The target is the bacterial lumazine-binding protein.

Target sequence: MTDSEKEAVRKVIQNYIDGTYQGDAKLLRDCFHKNAVMNGYLEEQLLMGGPEPFFENIENNPSMAEGGAPYKGEIASIDVVGNVASVTLKETGFGGSMAFTDYFHLIKEAGQWKIISKTFTTE

Starting binder sequence: NRATMERIEALFDQIRADPGSPEAKARLREASELTVQLQEVADEEELKIVRKFRTEIWYLFFLIGPAN

All structures and outcomes here are predicted by computation, and none has been checked by experiment.

What happens when the binder takes Arg54→Phe, Thr55→Tyr, Phe61→Thr and Phe62→Leu?

Prediction: This candidate is a far poorer predicted binder than its parent sequence, the best design so far, and has no reliable pose. In the parent, Arg54 and Thr55 hydrogen-bond to target Gly50 and Glu56, while the two phenylalanines cover hydrophobic target residues, including Leu42 and Phe94. Losing polar and aromatic contacts together may explain the drop.

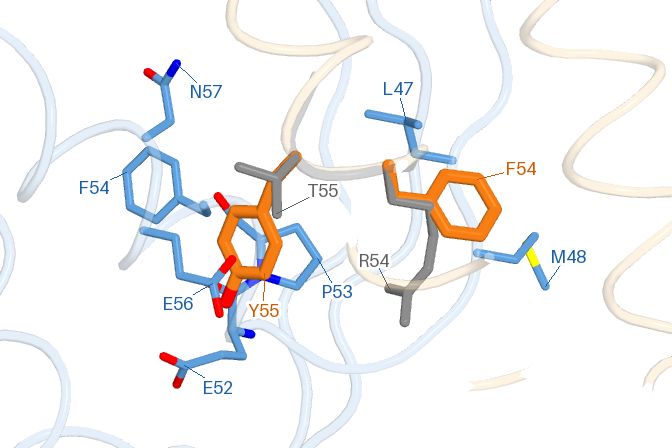
Thr55→Tyr and Arg54→Phe, overlaid on the parent's pose near target Pro53 and Glu56, with old side chains gray, new ones orange and target residues blue. Each close-up shows one of several predicted models, with close polar atoms joined by dashes; the discussion ignores those that don't recur across predictions.

How do Ser32→Ala, Arg54→Tyr, Phe62→Leu and Pro66→Lys fare?

Prediction: The candidate is about level by the score, so the parent stays. Ala32 still touches target Gln45. Tyr54 lies against target Leu47, Met48 and Pro53, hydrogen-bonding to the Met48 backbone instead of Gly50. That may offset Leu62 only grazing target Phe94 and position 66 losing target Met98.

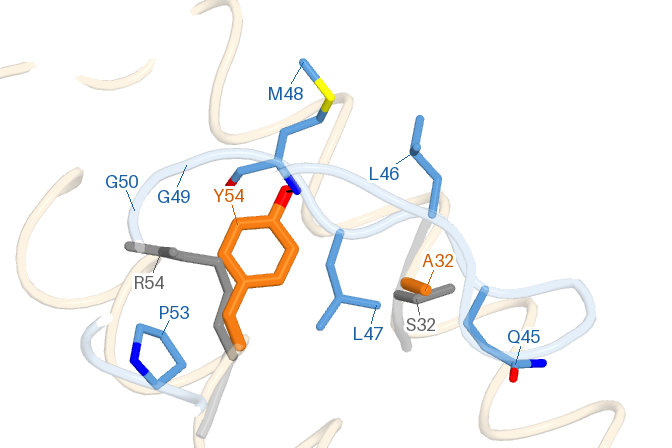
Arg54→Tyr and Ser32→Ala beside target Gln45, Leu47, Met48 and Pro53.

What about Lys25→Ser, Arg29→Tyr, Arg54→Lys and Phe62→Pro?

Prediction: The result is far inferior by the score, and its placement is uncertain. The substitutions remove the charges in binder helix 2 that pair with target Glu43 and Glu44. Proline also replaces a ring that contacts target Phe94, and may distort helix 3.

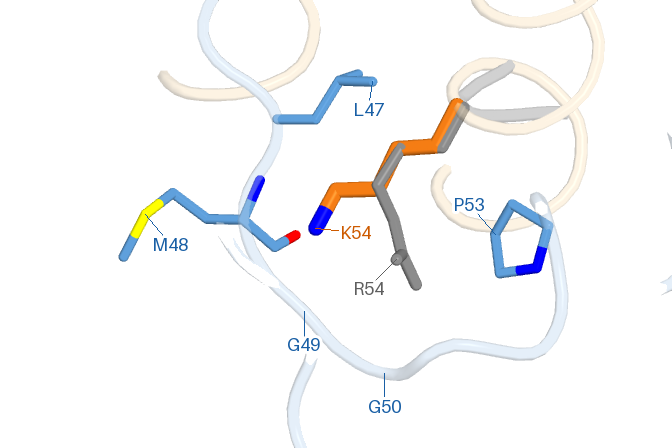
Arg54→Lys, overlaid on the parent's pose near target Gly50 and Pro53.

What follows from Leu28→His, Ile57→Phe, Trp58→Gln and Tyr59→Gly?

Prediction: This is a much poorer predicted binder, with no dependable pose. The parent's Trp58, in helix 3, sits among target Met38, Leu42, Leu47, Pro53, Phe54, Asn57 and Phe120. Polar glutamine probably suits this largely hydrophobic pocket badly, and glycine may loosen the helix.

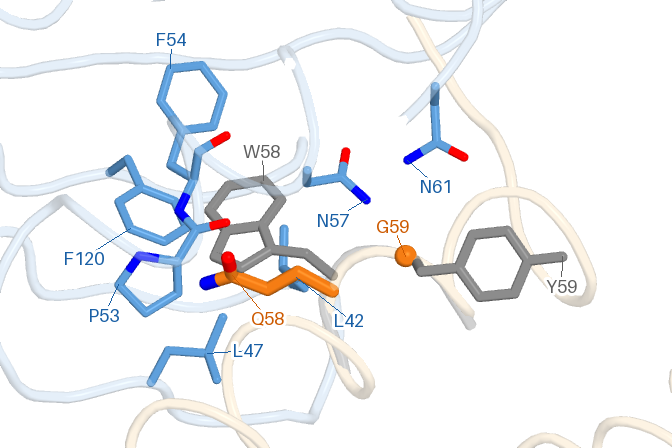
Trp58→Gln and Tyr59→Gly, overlaid on the parent's pose near target Leu42, Phe54 and Asn57.

And Leu28→Ile, Val36→Phe, Trp58→Val and Tyr59→Gln?

Prediction: By the score, the candidate is far inferior, and no clear pose emerges. Val36 and Tyr59 have only marginal contacts to lose, which makes position 58 the likelier cause. Valine is hydrophobic but probably too small for the pocket.

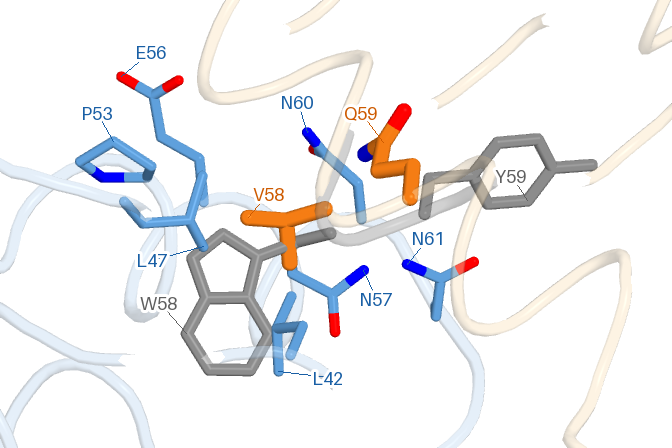
Trp58→Val and Tyr59→Gln near target Leu42, Leu47 and Asn57.

How does the binder respond to Val36→Asn, Arg54→Ile, Trp58→Tyr and Tyr59→Asn?

Prediction: It is a better predicted binder and becomes the parent sequence. Tyr58 keeps a ring in the pocket, though it no longer reaches target Met38 or Phe120. Ile54 gives up the Gly50 hydrogen bond and rests on target Leu47 and Pro53. Marginal contacts become hydrogen bonds, from Asn36 to the target Leu46 backbone and from Asn59 to target Asn57 and Asn61. These bonds plausibly help, but no substitution is tested alone.

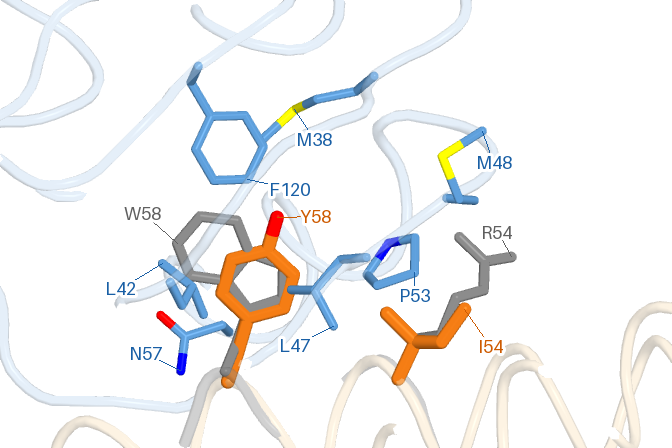
Trp58→Tyr and Arg54→Ile among target Leu42, Leu47, Pro53 and Phe120.

What comes of Thr35→Ile, Arg51→Gln, Gly65→Lys and Pro66→Lys?

Prediction: The candidate is superior by the score, and all four substitutions carry into the new parent. Gln51 settles against target Glu52 and Pro53, where the parent's arginine only brushes Pro53. Unlike glycine, Lys65 forms a salt bridge with target Glu43, although binder Lys25 loses its own. Ile35 and Lys66 make no lasting target contact. Closer packing and replacing glycine and proline in helix 3 may both contribute.

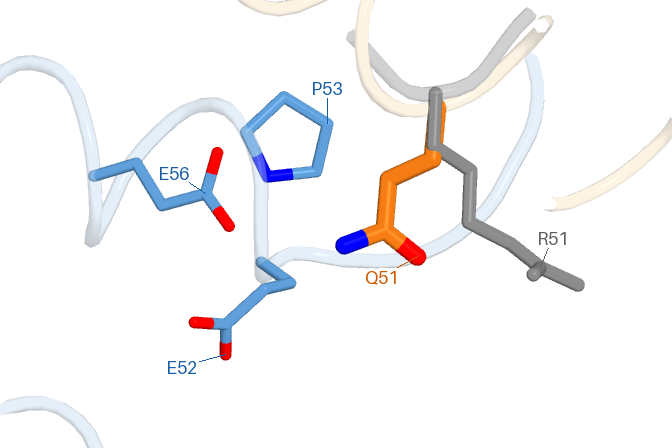
Arg51→Gln beside target Glu52, Pro53 and Glu56.

What is the effect of Ala26→Ser, Ser32→Ala, Gln51→Arg and Ile54→Tyr?

Prediction: This candidate is a poorer predicted binder, and the parent stands. Ala32 and Arg51 keep their predecessors' contacts, Ser26 makes no steady one, and Tyr54 adds packing on target Leu47 and a hydrogen bond to the Met48 backbone. Binder Ile57 loses target Gln45, but the contacts do not clearly explain the decline.

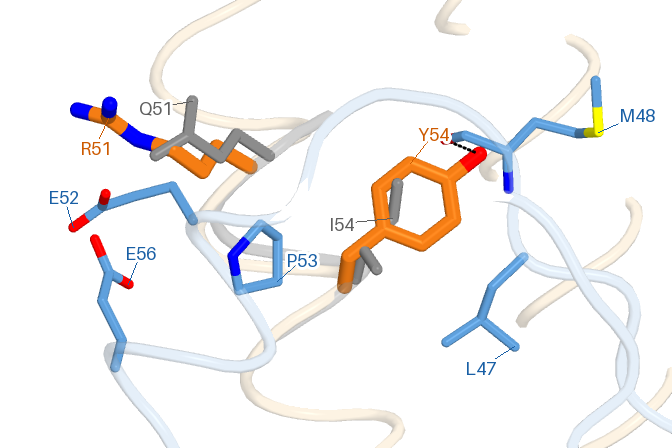
Gln51→Arg and Ile54→Tyr near target Met48, Glu52 and Pro53.

Where do Lys25→Glu, Ile57→Phe, Phe61→Tyr and Phe62→Gly lead?

Prediction: They give a candidate far inferior by the score, with no trustworthy pose. Glycine removes the side chain covering target Phe94 and Met98. Glu25 may be repelled by target Glu43 and Glu44, and phenylalanine may crowd the space Ile57 occupies against target Gln45 and Leu47.

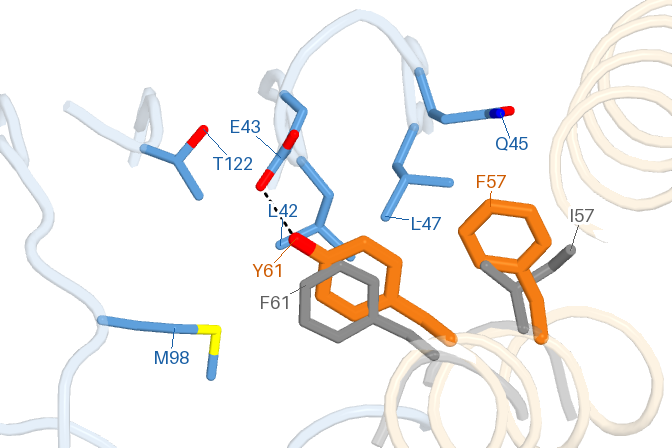
Phe61→Tyr and Ile57→Phe near target Leu42, Glu43, Gln45 and Leu47.

How do Leu28→Ile, Ile57→Leu, Tyr58→Trp and Phe62→Tyr compare with the parent?

Prediction: Together they make a much poorer predicted binder. Trp58 regains target Met38 and Phe120 but loses Pro53, while Ile28 and Tyr62 keep the old contacts. Leu57 loses target Gln45 and scarcely reaches Leu47, suggesting that isoleucine's shape matters there. Binder Arg29 also stops packing against target Glu44.

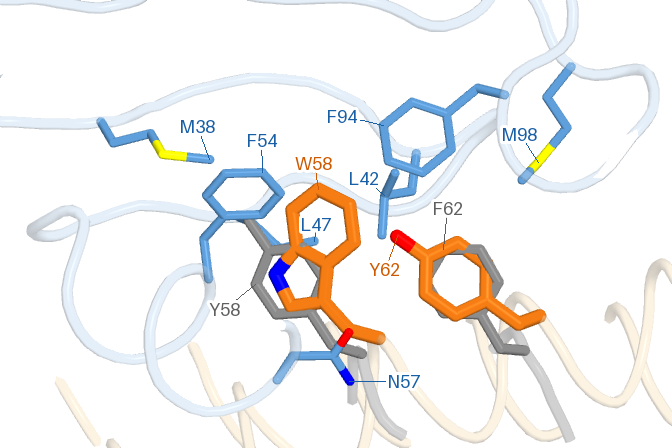
Tyr58→Trp and Phe62→Tyr among target Met38, Phe54, Phe94 and Met98.

What do Asn36→Arg, Gln51→Tyr, Phe61→Tyr and Phe62→Leu do?

Prediction: The candidate is far inferior by the score. Arg36 touches target Leu46 and Met48 but lacks asparagine's backbone hydrogen bond, and Leu62 loses target Phe94. Tyr51 and Tyr61 gain hydrogen bonds to target Gly50 and Glu43, and the Glu43 salt bridge passes from binder Lys65 to Lys25. The gains apparently do not compensate, though Leu62 is tolerated in an earlier combination.

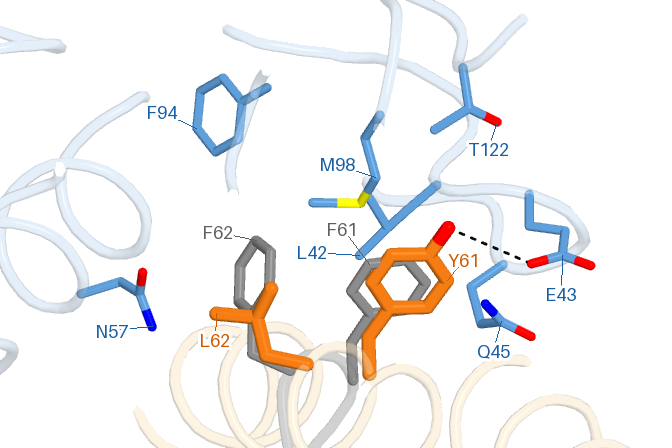
Phe61→Tyr and Phe62→Leu near target Glu43, Phe94 and Met98.

What if the substitutions are Arg29→Ser, Ile54→Val, Asn59→Ser and Phe61→Tyr?

Prediction: A far poorer predicted binder results. Val54 and Ser59 preserve contact with target Pro53 and Asn57, and Tyr61 again hydrogen-bonds to target Glu43. Ser29 trades the salt bridge with target Glu44 for a hydrogen bond to Gln45, which binder Ile57 no longer touches. The lost charge pair is a plausible cost.

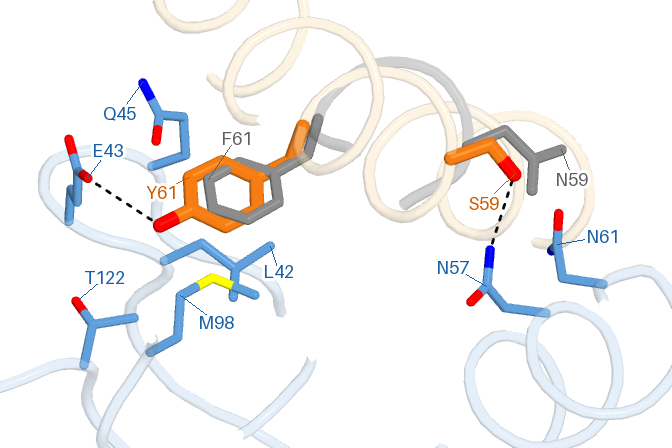
Phe61→Tyr and Asn59→Ser near target Glu43, Asn57 and Asn61.

How about Lys25→Arg, Leu28→Pro, Gln39→Glu and Phe62→Leu?

Prediction: This set is far inferior by the score and yields no settled pose. Proline may kink helix 2 where Leu28 meets target Gln45. Glutamate also lacks the side-chain hydrogen-bond donor that Gln39 may use to engage the target Met48 backbone.

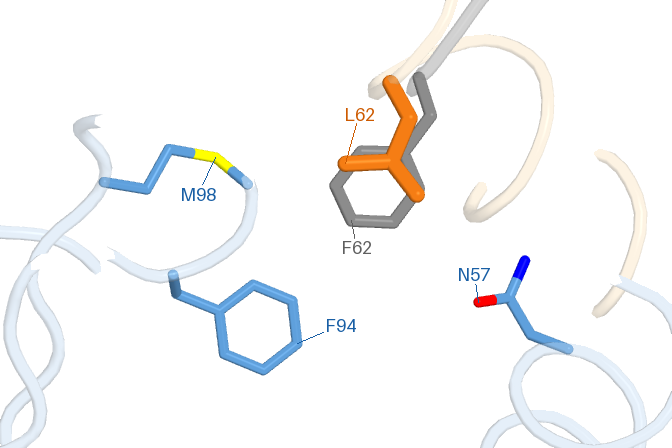
Phe62→Leu near target Asn57, Phe94 and Met98.

What changes with Gln39→Tyr, Ile57→Ala, Tyr58→Leu and Phe61→Leu?

Prediction: The candidate is a much poorer predicted binder and cannot be placed reliably. Three helix 3 side chains that together cover target Leu42 and Leu47 all shrink, probably leaving the hydrophobic patch underfilled. The glutamine bonded to the target Met48 backbone is gone too.

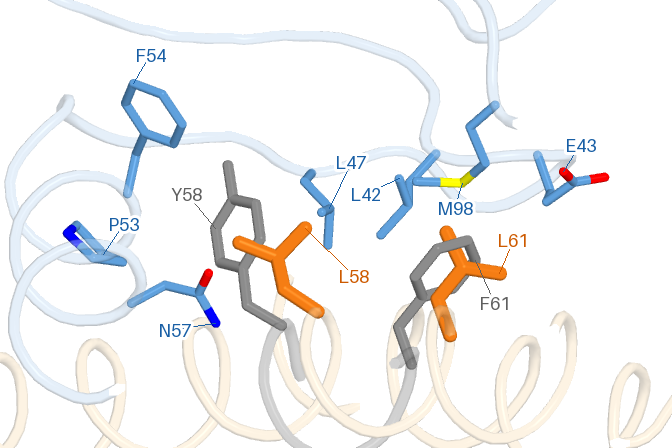
Tyr58→Leu and Phe61→Leu near target Leu42, Leu47, Phe54 and Met98.

How do Leu28→Ser, Arg29→Lys, Gln39→Met and Thr55→Trp turn out?

Prediction: By the score, they are far inferior. Trp55 spreads onto target Asn57 and Asn60, and Ser28 hydrogen-bonds to target Gln45. However, Lys29, Met39 and Trp55 touch target Glu44, Met48 and Glu56 without the former salt bridge and hydrogen bonds, and binder Ser32 and Ile57 leave Gln45. Packing seems a poor replacement for these polar links.

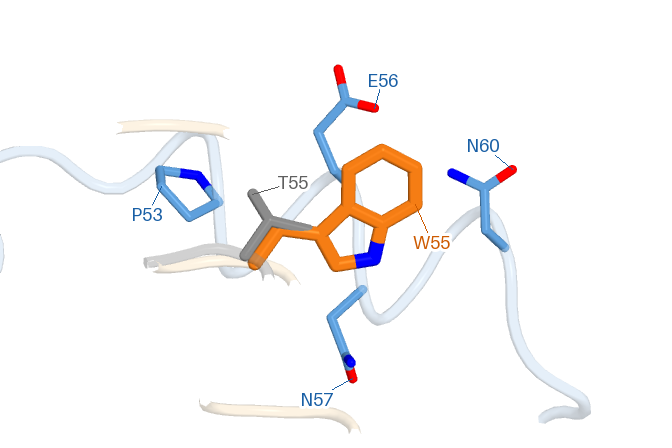
Thr55→Trp beside target Pro53, Glu56, Asn57 and Asn60.

What results from Leu28→Tyr, Arg29→Tyr, Ser32→His and Thr55→Ile?

Prediction: This is a far poorer predicted binder. Tyr29 and His32 form hydrogen bonds with target Gln45 and Leu46, but the Glu44 salt bridge disappears, and Ile55 has no hydroxyl for target Glu56. Tyr28 only skims Gln45, and binder Ile57 loses both Gln45 and Leu47, perhaps because the bulky rings shift the helices.

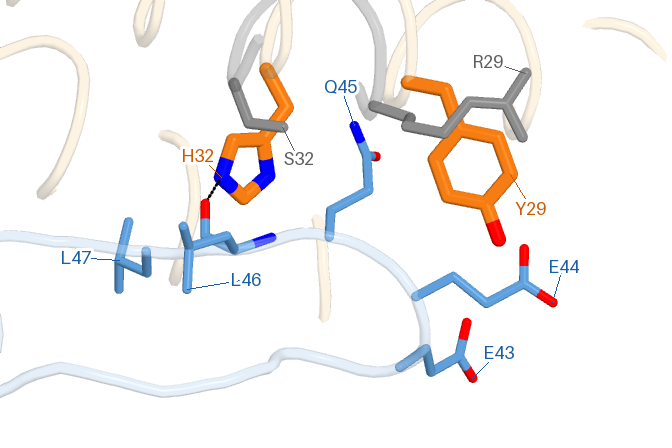
Arg29→Tyr and Ser32→His beside target Glu44, Gln45 and Leu46.

Which design is best overall?

Prediction: The parent carrying Thr35→Ile, Val36→Asn, Arg51→Gln, Arg54→Ile, Trp58→Tyr, Tyr59→Asn, Gly65→Lys and Pro66→Lys is a far better predicted binder than the start, with a confidently modelled interface.

Final binder sequence: NRATMERIEALFDQIRADPGSPEAKARLREASELINQLQEVADEEELKIVQKFITEIYNLFFLIKKAN

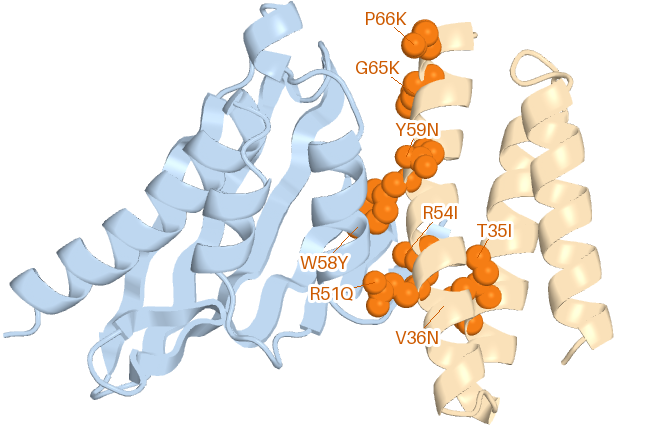
The final complex, with the target pale blue, the binder pale orange and side chains that differ from the start as orange spheres.

What does this target want from a binder?

The predictions favor a hydrophobic center on binder helix 3: an aromatic ring at 58 (tyrosine in the best design) against target Leu42, Leu47 and Phe54, isoleucine at 57, and phenylalanines at 61 and 62 covering target Leu42, Phe94 and Met98. Binder Gln51 and Ile54 rest on target Pro53, and Leu28 and Ser32 on target Gln45.

Around this center they favor polar partners: Arg29 and Lys65 for target Glu44 and Glu43, Asn36 and Gln39 for the target backbone at Leu46 and Met48, and Thr55 and Asn59 for target Glu56 and Asn57.

They disfavor non-aromatic residues at 58, new prolines or glycines within the helices, and replacing Arg29, Gln39, Thr55, Ile57 or Phe61. Because the substitutions always come in groups, each preference remains an inference.